# Fitting a nanobody to a Nocardia DUF3558 protein

A surface that mixes aromatic rings, charged side chains and flexible loops poses an awkward chemical problem. A binder gains by covering the greasy parts, but any polar group it shields from water needs a new partner. Here a nanobody faces such a site on a DUF3558 domain-containing protein from Nocardia. All structures and binding effects are computed predictions, with no experimental measurements behind them.

Target sequence: MGQRAKVGAATVLAGALLAGSGCDATTSGSAAPATTADAAAATEALWDPCTQISDDVLRQVRVDPATRDNTISGVANVEGWKLCSWHNKASRWDYTLGVWSTTYTVEELRKDANNVEFKDVSVTGRSGVQFRKAHDSHDSVCYLGFPFSNGTIEISVFNSAASDLGQDPCRTASAAADVLVAQLPK

Starting nanobody: QVQLQESGGGLVQAGGSLRLSCTYSGQLFITYLLGWFRQAPGKERETVATIPYAGGTPQYADAVKGRFTISRDNAKDTVYLEMNSLKPEDTAVYYCASWDVHARSRDEYNWGQGTQVTVSS

Co-folded model of the target and the binder:
């Protein structure tokens, strides 16, 4: 019973204090933010939908390239995400198409209880998932998710509340994905 | 349902420092962010700083880079804003928020009630 206190205290404290050069690393070098730097590097390495989809492809998926927006709710540079969005027309649009690149895997996205109604899909031979958001009481948004080497590519369609179209956003998302999946990273 | 409560606002002289705290309750998910926003009289509410709930890379508005630091302590369910070298133009009500990255507008955010910061010249 008493032997445990003797051994643990002496060994652990001596080793940690001799490695105390870590204090210098936090003050002088860039070594201190290694975990943050790794996450920032992973975000920077994501496929960028705002630069990697040509205007011709955007017109094929029936959006207006001039409506491009690369912020997330007005916030730029979100760790683990790159996104681009477009409207189907410049004003009084019917829907917004989003293409998202994330370091999160489909399995990690499933753990978010706000992501619901997951369904396996295949679009032009590419396997993925379809899901919705739990608080979307009007069924106005649909997500498709496709695994790739750095995480997941999402394609979303969000119907404008003012639109008369009455289209299922998942059908619109699937139609866009039929064209887009050839452009997506593997 | 996530609830947030700010504290630590007050009156401070230009050049001074202040630390804001925001405690949150309810379930946050890996795709969530936490952030500080501010609203001066007659202006739109603007982003000050954000940090992912699951990650550690903060982002800052240009106006506050190098002066403000956001941090999070998950053991205390608290997000902080350390404000240094304060200027009169930093005077505003400061709000804490949490939101899903997929949120389409700030109407979908969970907002605190705000805390006043006043920087005198």
């Amino acid at each position: 019973m008493g032997q445990r206190a003797k051994v643990g205290a002496a060994t652990v404290l001596a080793g940690a204090l001799l490695a105390g050069s870590g204090c210098d690393a936090t003050t002088s070098g860039s070594a201190a933010p290694a975990t943050t730097a790794d996450a920032a590097a992973a975000t920077e390495a994501l496929w960028d939908p705002c630069t990697q989809i040509s205007d011709d492809v955007l017109r094929q998926v029936r959006v207006d390239p001039a409506t491009r927006d690369n912020t997330i709710s007005g916030v730029a540079n979100v760790e683990g995400w790159k996104l681009c969005s477009w409207h189907n027309k410049a004003s009084r649009w019917d829907y917004t198409l989003g293409v998202w690149s994330t370091t999160y895997t489909v399995e990690e996205l499933r753990k978010d209880a706000n992501n619901v109604e997951f369904k396996d899909v295949s679009v032009t031979g590419r396997s993925g998932v379809q899901f919705r958001k739990a608080h979307d009481s009007h069924d106005s948004v649909c997500y498709l998710g496709f695994p790739f080497s750095n995480g997941t590519i999402e394609i979303s369609v969000f119907n404008s509340a003012a639109s008369d179209l009455g289209q299922d956003p998942c059908r619109t998302a699937s139609a866009a994905a039929d064209v887009l999946v050839a452009q997506l990273p593997k | 349902q996530v609830q947030l409560q700010e504290s630590g606002g007050g009156l401070v002289q230009a050049g001074g420092s202040l630390r804001l705290s925001c405690t949150y309750s309810g379930q946050l998910f890996i795709t969530y962010l936490l952030g500080w926003f501010r609203q001066a009289p007659g202006k739109e509410r603007e982003t000050v700083a954000t940090i992912p709930y699951a990650g550690g890379t903060p982002q800052y508005a240009d106006a506050v880079k190098g002066r403000f630091t956001i941090s999070r302590d998950n053991a205390k369910d608290t997000v902080y804003l350390e404000m240094n070298s304060l200027k009169p133009e930093d005077t505003a009500v400061y709000y804490c928020a949490s939101w899903d990255v997929h949120a389409r507008s700030r109407d979908e955010y969970n907002w605190g009630q705000g805390t006043q910061v006043t920087v005198s010249s």

Numbering runs sequentially along each chain, without an antibody scheme. Each mutant is compared with the template, the best design so far. Substitutions are always in the nanobody, whose binding loops are CDR1, CDR2 and CDR3.

## 1. Phe29Lys and Arg104Tyr

Phe29 in CDR1 rests against target Asp112, Ala113 and Asn114, and Arg104 in CDR3 against target Phe158. Does this mutant show enhanced predicted affinity over the starting template?

Prediction: No, diminished. The new tyrosine keeps the Phe158 contact and hydrogen-bonds to target Ser156, but the lysine reaches only Asp112, and the nanobody shifts. Losing the ring at 29 may outweigh the new bond, though either substitution could be responsible.

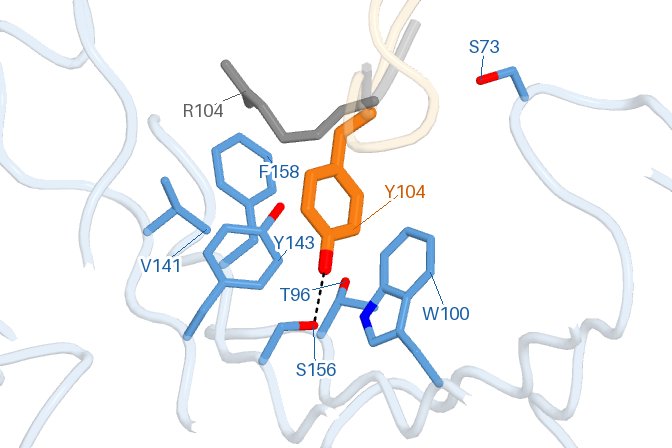
Arg104Tyr near target Ser156 and Phe158, with the old side chain gray, the new one orange and target residues blue. The close-ups each come from a single predicted structure, whose polar contacts are dashed; only those that persist from model to model count as bonds in the text.

## 2. Leu33Val and Arg104Lys

Leu33 in CDR1 touches target Val78, while Arg104 lies against target Phe158. Is shortening both likely to harm binding?

Prediction: Yes, likely harmful. Lysine still meets Phe158, but valine only grazes Val78, so a loosened hydrophobic contact is a plausible cause.

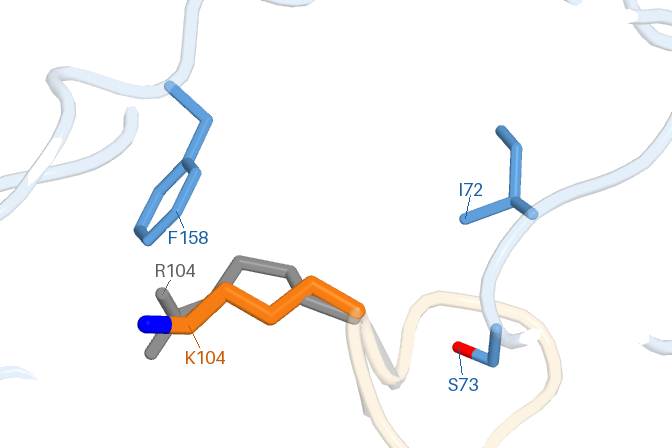
Arg104Lys with target Ile72, Ser73 and Phe158.

## 3. Thr57Ile

Thr57 in CDR2 contacts target Thr36 and Glu79, hydrogen-bonding to the latter through both side chain and backbone. Assume it becomes isoleucine. Is binding predicted to drop?

Prediction: No, it is predicted to rise. Isoleucine gives up the side-chain bond, keeps the other contacts and reaches Ala39 and Ala40 on a target helix. Covering their methyl groups apparently repays the loss. Thr57Ile enters the template.

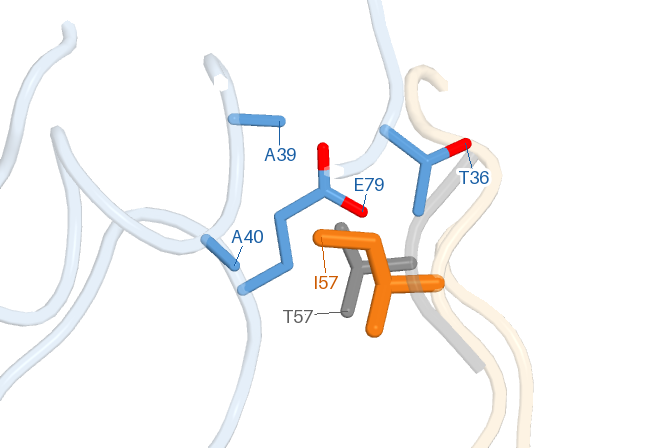
Thr57Ile with target Thr36, Ala39, Ala40 and Glu79.

## 4. Thr50Leu and Ala54Asn

In the template's CDR2, Thr50 only brushes target Val75, and Ala54 scarcely reaches target Tyr104. Does this mutant show enhanced predicted affinity?

Prediction: Yes, enhanced. Leucine settles against Val75, and asparagine hydrogen-bonds to Tyr104 through backbone and side chain. As the pose shifts, binder Trp99 gains a hydrogen bond to target Ser73, while binder Gln59 loses its bond to the backbone of target Asn77. Either substitution may help by filling a gap, and both are carried forward.

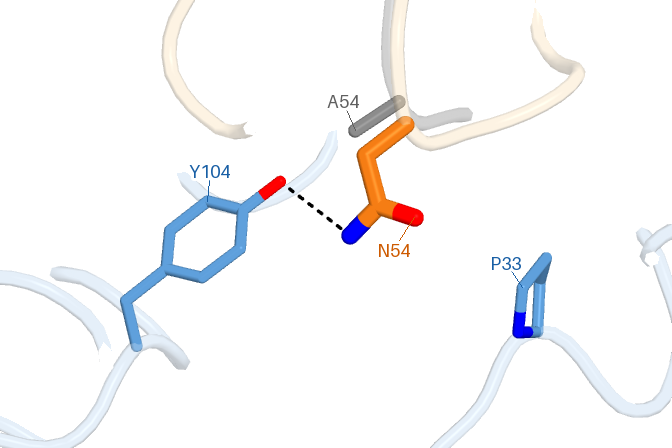
Ala54Asn with target Pro33 and Tyr104.

## 5. Thr31Ser

Thr31 in CDR1 touches target Trp81 and hydrogen-bonds to target Asp112. Is Thr31Ser likely to harm binding?

Prediction: No, likely neutral. Serine keeps the hydroxyl and its bond but loses the Trp81 contact, suggesting that threonine's methyl group adds little. The template keeps Thr31.

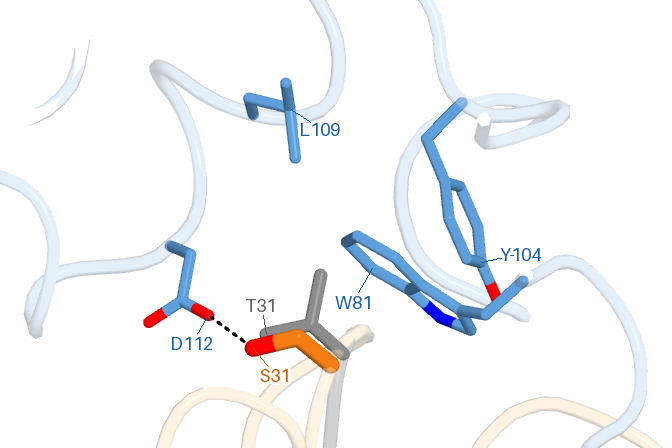
Thr31Ser with target Trp81 and Asp112.

## 6. Ile57Leu and His102Met

Ile57 covers target Thr36, Ala39, Ala40 and Glu79. His102 in CDR3 nestles among target Trp81, Trp100 and Tyr143, hydrogen-bonding to Lys133 and Glu154. With both replaced, is binding predicted to drop?

Prediction: Yes, predicted to drop sharply. The nanobody shifts and leucine misses the alanines. Methionine retains the aromatic neighbors and adds a backbone bond to Tyr143, but cannot stand in for histidine's ring nitrogens at Lys133 and Glu154. Both losses may contribute.

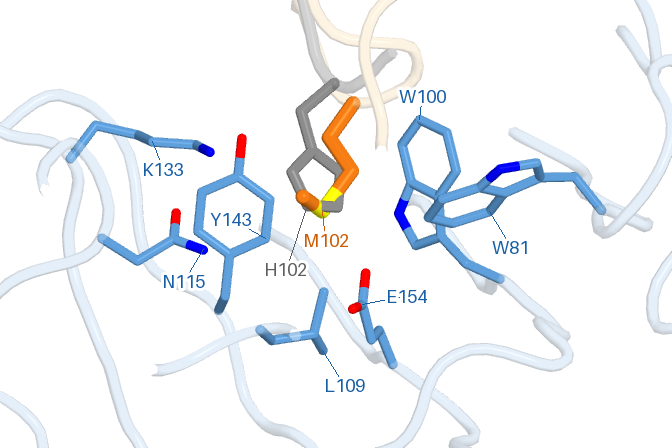
His102Met with target Trp81, Trp100, Lys133, Tyr143 and Glu154.

## 7. Leu50Thr and Ile57Ser

Leu50 sits against target Val75, and Ile57 spans target Thr36, Ala39, Ala40 and Glu79. Do small hydroxyl-bearing residues here enhance predicted affinity?

Prediction: No, it is greatly diminished. Threonine still meets Val75, and serine hydrogen-bonds to Glu79 but leaves the helix uncovered. In the altered pose, binder Asn54 and Trp99 also lose their hydrogen bonds. A polar bond at 57 again seems a poor trade for nonpolar contact.

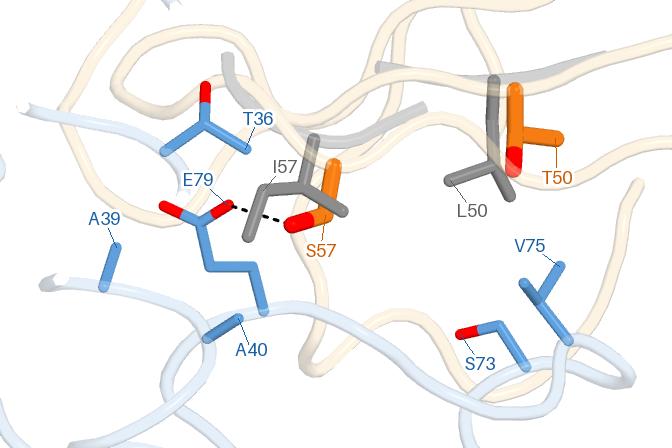
Ile57Ser and Leu50Thr with target Thr36, Ala39, Ala40, Val75 and Glu79.

## 8. Phe29His and His102Ile

Phe29 lines the target loop from Asp112 to Asn114, and His102 bonds to target Lys133 and Glu154 in the aromatic pocket. Is this pair of substitutions likely to harm binding?

Prediction: Yes, likely very harmful. The mutant cannot be placed reliably on the target, so its contacts are unknown. Isoleucine's inability to make histidine's hydrogen bonds is one possible cause.

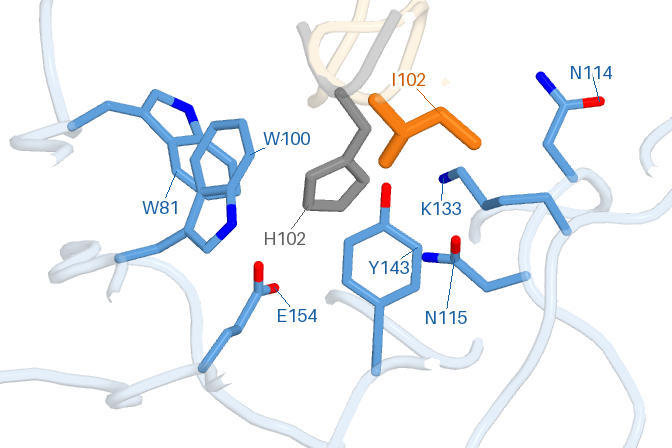
His102Ile, laid onto the template's pose, with target Trp81, Trp100, Lys133, Tyr143 and Glu154.

## 9. Ile30Val and Gly56Arg

Ile30 in CDR1 touches target Tyr104 and Glu108, with a backbone bond to the tyrosine. Gly56 in CDR2 offers a backbone bond to target Glu79. Assume both substitutions are introduced. Is binding predicted to drop?

Prediction: No, it is predicted to rise. Arginine keeps the Glu79 bond, lies along target Thr35 and Thr36, and hydrogen-bonds to the backbone of target Pro33 and Ala34. Its long, donor-rich side chain seems well suited to this loop. Valine retains only the Tyr104 contacts. The pose shifts, parting binder Phe29 from target Asn114 and costing binder Asn54 its bonds to Tyr104. Both substitutions join the template.

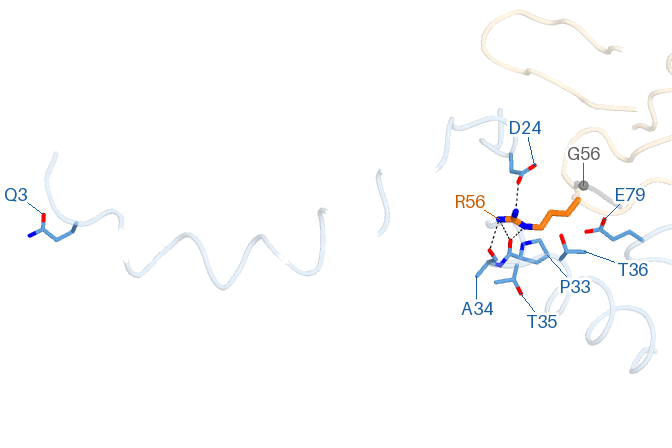
Gly56Arg with target Pro33, Ala34, Thr35, Thr36 and Glu79.

## 10. Asn54Arg

Asn54 now only skims target Ala32 and Tyr104. Does Asn54Arg show enhanced predicted affinity over the template?

Prediction: No, comparable. Arginine finds no lasting partner, so this position probably matters little in the current pose. Asn54 stays.

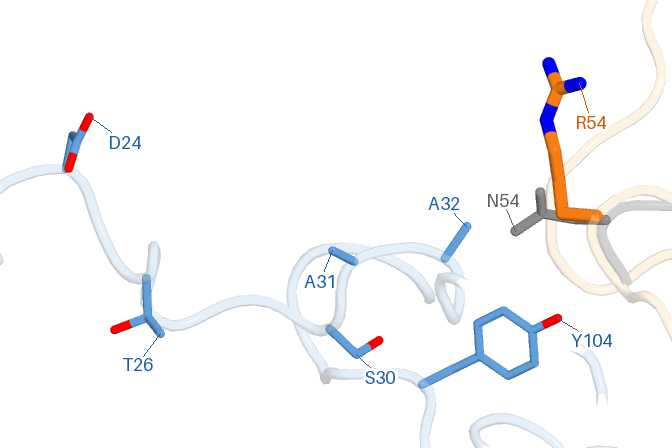
Asn54Arg with target Asp24, Ala32 and Tyr104.

## 11. Arg56Gly

Arg56 follows the target from Pro33 to Thr36. Is returning it to glycine likely to harm binding?

Prediction: Yes, likely harmful. Only the backbone bond to target Glu79 survives. Because binder Val30 remains, this mutant isolates the arginine and supports crediting it with at least part of the earlier gain.

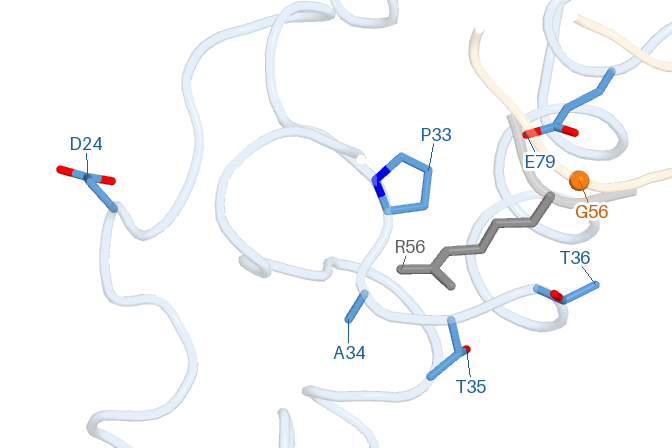
Arg56Gly with target Pro33, Ala34, Thr35, Thr36 and Glu79.

## 12. Ile57Glu and Asp100Glu

Ile57 covers the target helix at Thr36, Ala39 and Ala40. Asp100 in CDR3 forms a salt bridge with target Lys133, close to the like charge of target Asp112. If both become glutamate, is binding predicted to drop?

Prediction: Yes, predicted to drop. Binder Glu100 keeps the bridge and touches target Asn114, while binder Glu57 loses Thr36 and Ala39. Position 57 seems the likelier cause, since it puts an acid beside a nonpolar patch and target Glu79.

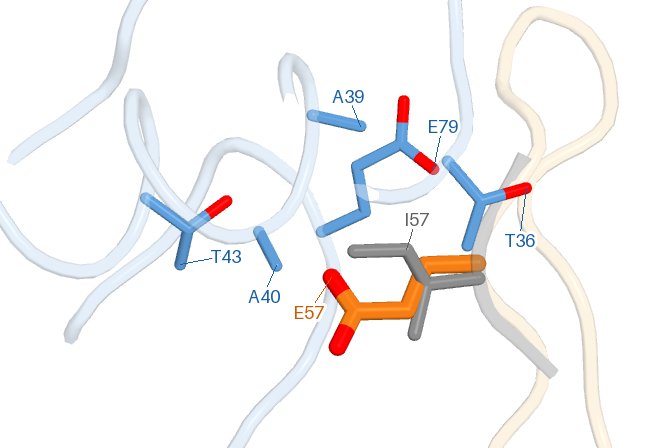
Ile57Glu with target Thr36, Ala39, Ala40 and Glu79.

## 13. Arg56Gly and Gln59Arg

In CDR2, Arg56 holds the target stretch from Pro33 to Thr36, and Gln59 leans on target Asn77. Does this mutant show enhanced predicted affinity?

Prediction: No, greatly diminished. Glycine loses that stretch and even the backbone bond to target Glu79, while the new arginine contacts target Val75 in place of Asn77. The fall exceeds that for Arg56Gly alone, suggesting that Gln59Arg adds harm in this setting.

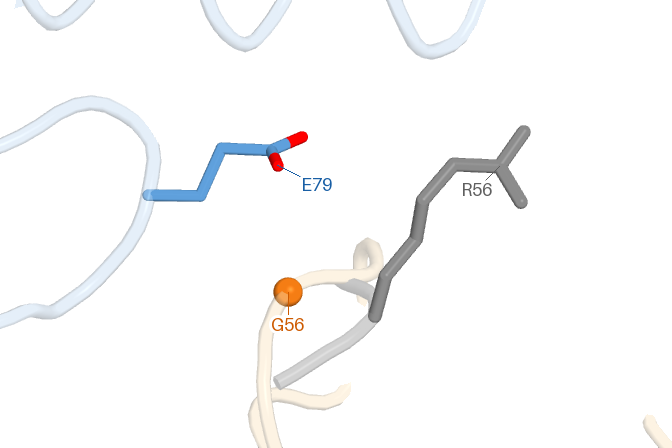
Arg56Gly near target Glu79, with the template laid onto the mutant's pose.

## 14. Phe29Tyr

Phe29 now touches target Asp112 and Ala113. Is adding a hydroxyl to its ring likely to harm binding?

Prediction: No, likely neutral. Tyrosine preserves these contacts and also reaches target Lys111. The shared ring probably does the useful work, and Phe29 is retained.

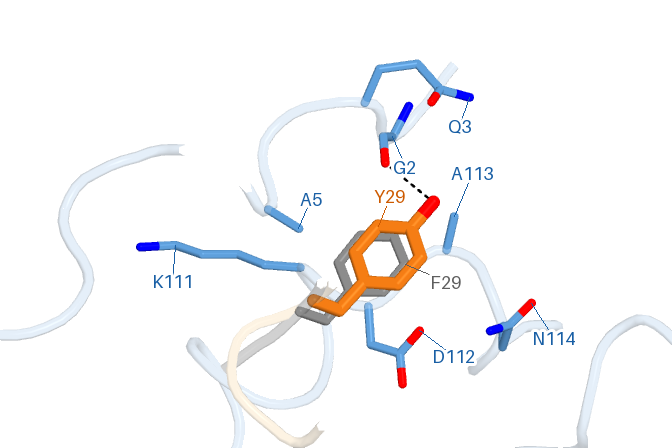
Phe29Tyr with target Lys111, Asp112, Ala113 and Asn114.

## 15. Phe29Tyr and Tyr32Phe

Alongside Phe29's contacts with target Asp112 and Ala113, Tyr32 in CDR1 hydrogen-bonds to target Asn114. Assume the two residues swap identities. Is binding predicted to drop?

Prediction: No, it is predicted to stay level. The new tyrosine again reaches target Lys111, while the phenylalanine loses the Asn114 bond. New hydrogen bonds from binder Asp100 to Asn114 and from binder Asn54 to target Tyr104 may compensate. The template is unchanged.

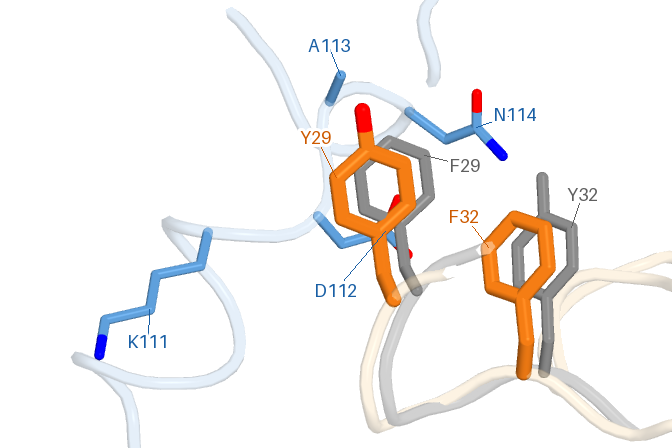
Phe29Tyr and Tyr32Phe with target Lys111, Asp112, Ala113 and Asn114.

## 16. Tyr53Asp

Tyr53 in CDR2 has no persistent contact with the target. Does Tyr53Asp show enhanced predicted affinity?

Prediction: No, diminished. Aspartate has no partner either, and small changes elsewhere do not clearly explain the result. The tyrosine might help shape its own loop.

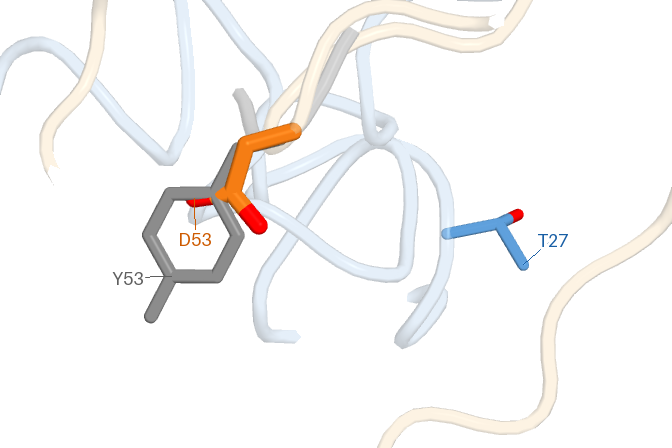
Tyr53Asp with target Thr27.

## 17. Asn54Leu and His102Asn

Asn54 lies at the fringe, near target Ala32 and Tyr104. His102 contacts target Trp81, Trp100, Phe131 and Tyr143 and bonds to Lys133 and Glu154. Is replacing both likely to harm binding?

Prediction: Yes, likely harmful. Leucine makes no stable contact. The new asparagine hydrogen-bonds to Lys133 and, through its backbone, Tyr143, but loses Glu154 and the other rings. Since position 54 tolerates arginine, an underfilled pocket is the more probable cause.

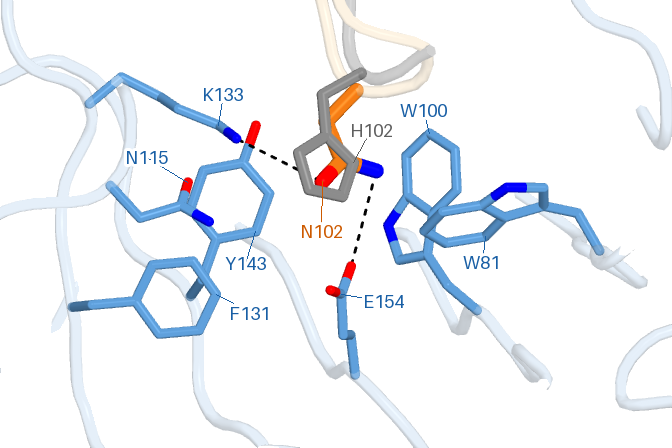
His102Asn with target Trp81, Trp100, Phe131, Lys133, Tyr143 and Glu154.

## 18. Tyr32Ala and Leu33Thr

Tyr32 bonds to target Asn114, and Leu33 meets target Val78. Assume both are made smaller. Is binding predicted to drop?

Prediction: Yes, predicted to drop steeply. Neither new residue keeps hold of the target, and new bonds from binder Gln59 to the target backbone at Ala76 and Asn77 do not make up for it. Bulk here seems important, though the two effects cannot be separated.

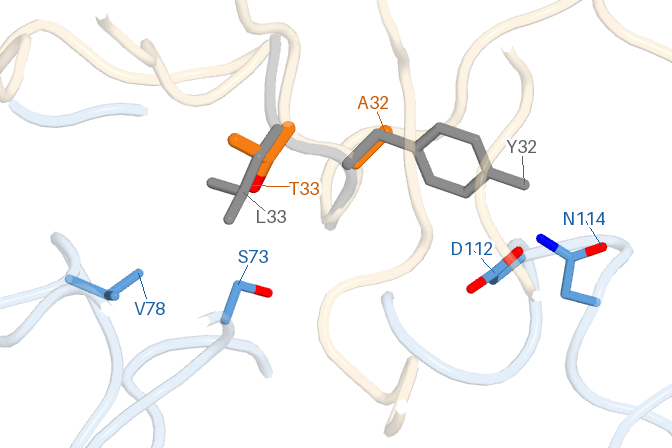
Tyr32Ala and Leu33Thr with target Val78 and Asn114.

## What this target wants

The best design carries Ile30Val, Thr50Leu, Ala54Asn, Gly56Arg and Thr57Ile. Its interface is confidently modelled, and it is predicted to bind far better than the starting nanobody.

Final sequence: QVQLQESGGGLVQAGGSLRLSCTYSGQLFVTYLLGWFRQAPGKERETVALIPYNGRIPQYADAVKGRFTISRDNAKDTVYLEMNSLKPEDTAVYYCASWDVHARSRDEYNWGQGTQVTVSS

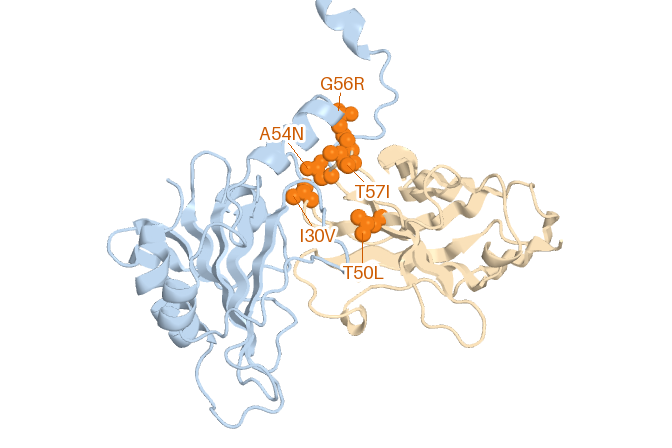
The final complex, with the target pale blue, the nanobody pale orange and side chains that differ from the start as orange spheres.

The clearest predicted gains lie in CDR2: isoleucine at 57 to cover target Ala39 and Ala40, and arginine at 56 to bond with the target backbone at Pro33 and Ala34. Both also hold target Glu79 through their own backbones. Binder Leu50, Asn54 and Val30 arrive in paired substitutions, so their individual value is uncertain.

In CDR3, the predictions favor histidine at 102, whose ring fits an aromatic pocket while bonding to target Lys133 and Glu154. Every mutant replacing it fares worse, though each carries a second change. An acid at binder position 100 also pairs with Lys133. In CDR1, they favor aromatic rings at 29 and 32, a small hydroxyl residue at 31 for target Asp112, and leucine at 33 for target Val78.

The predictions argue against polar or acidic residues at 57, glycine at 56 (especially with arginine at 59), shrinking 32 and 33, and aspartate at 53. Overall, they favor side chains that fill the available space, and an added hydrogen bond seldom repays the loss of a close nonpolar fit.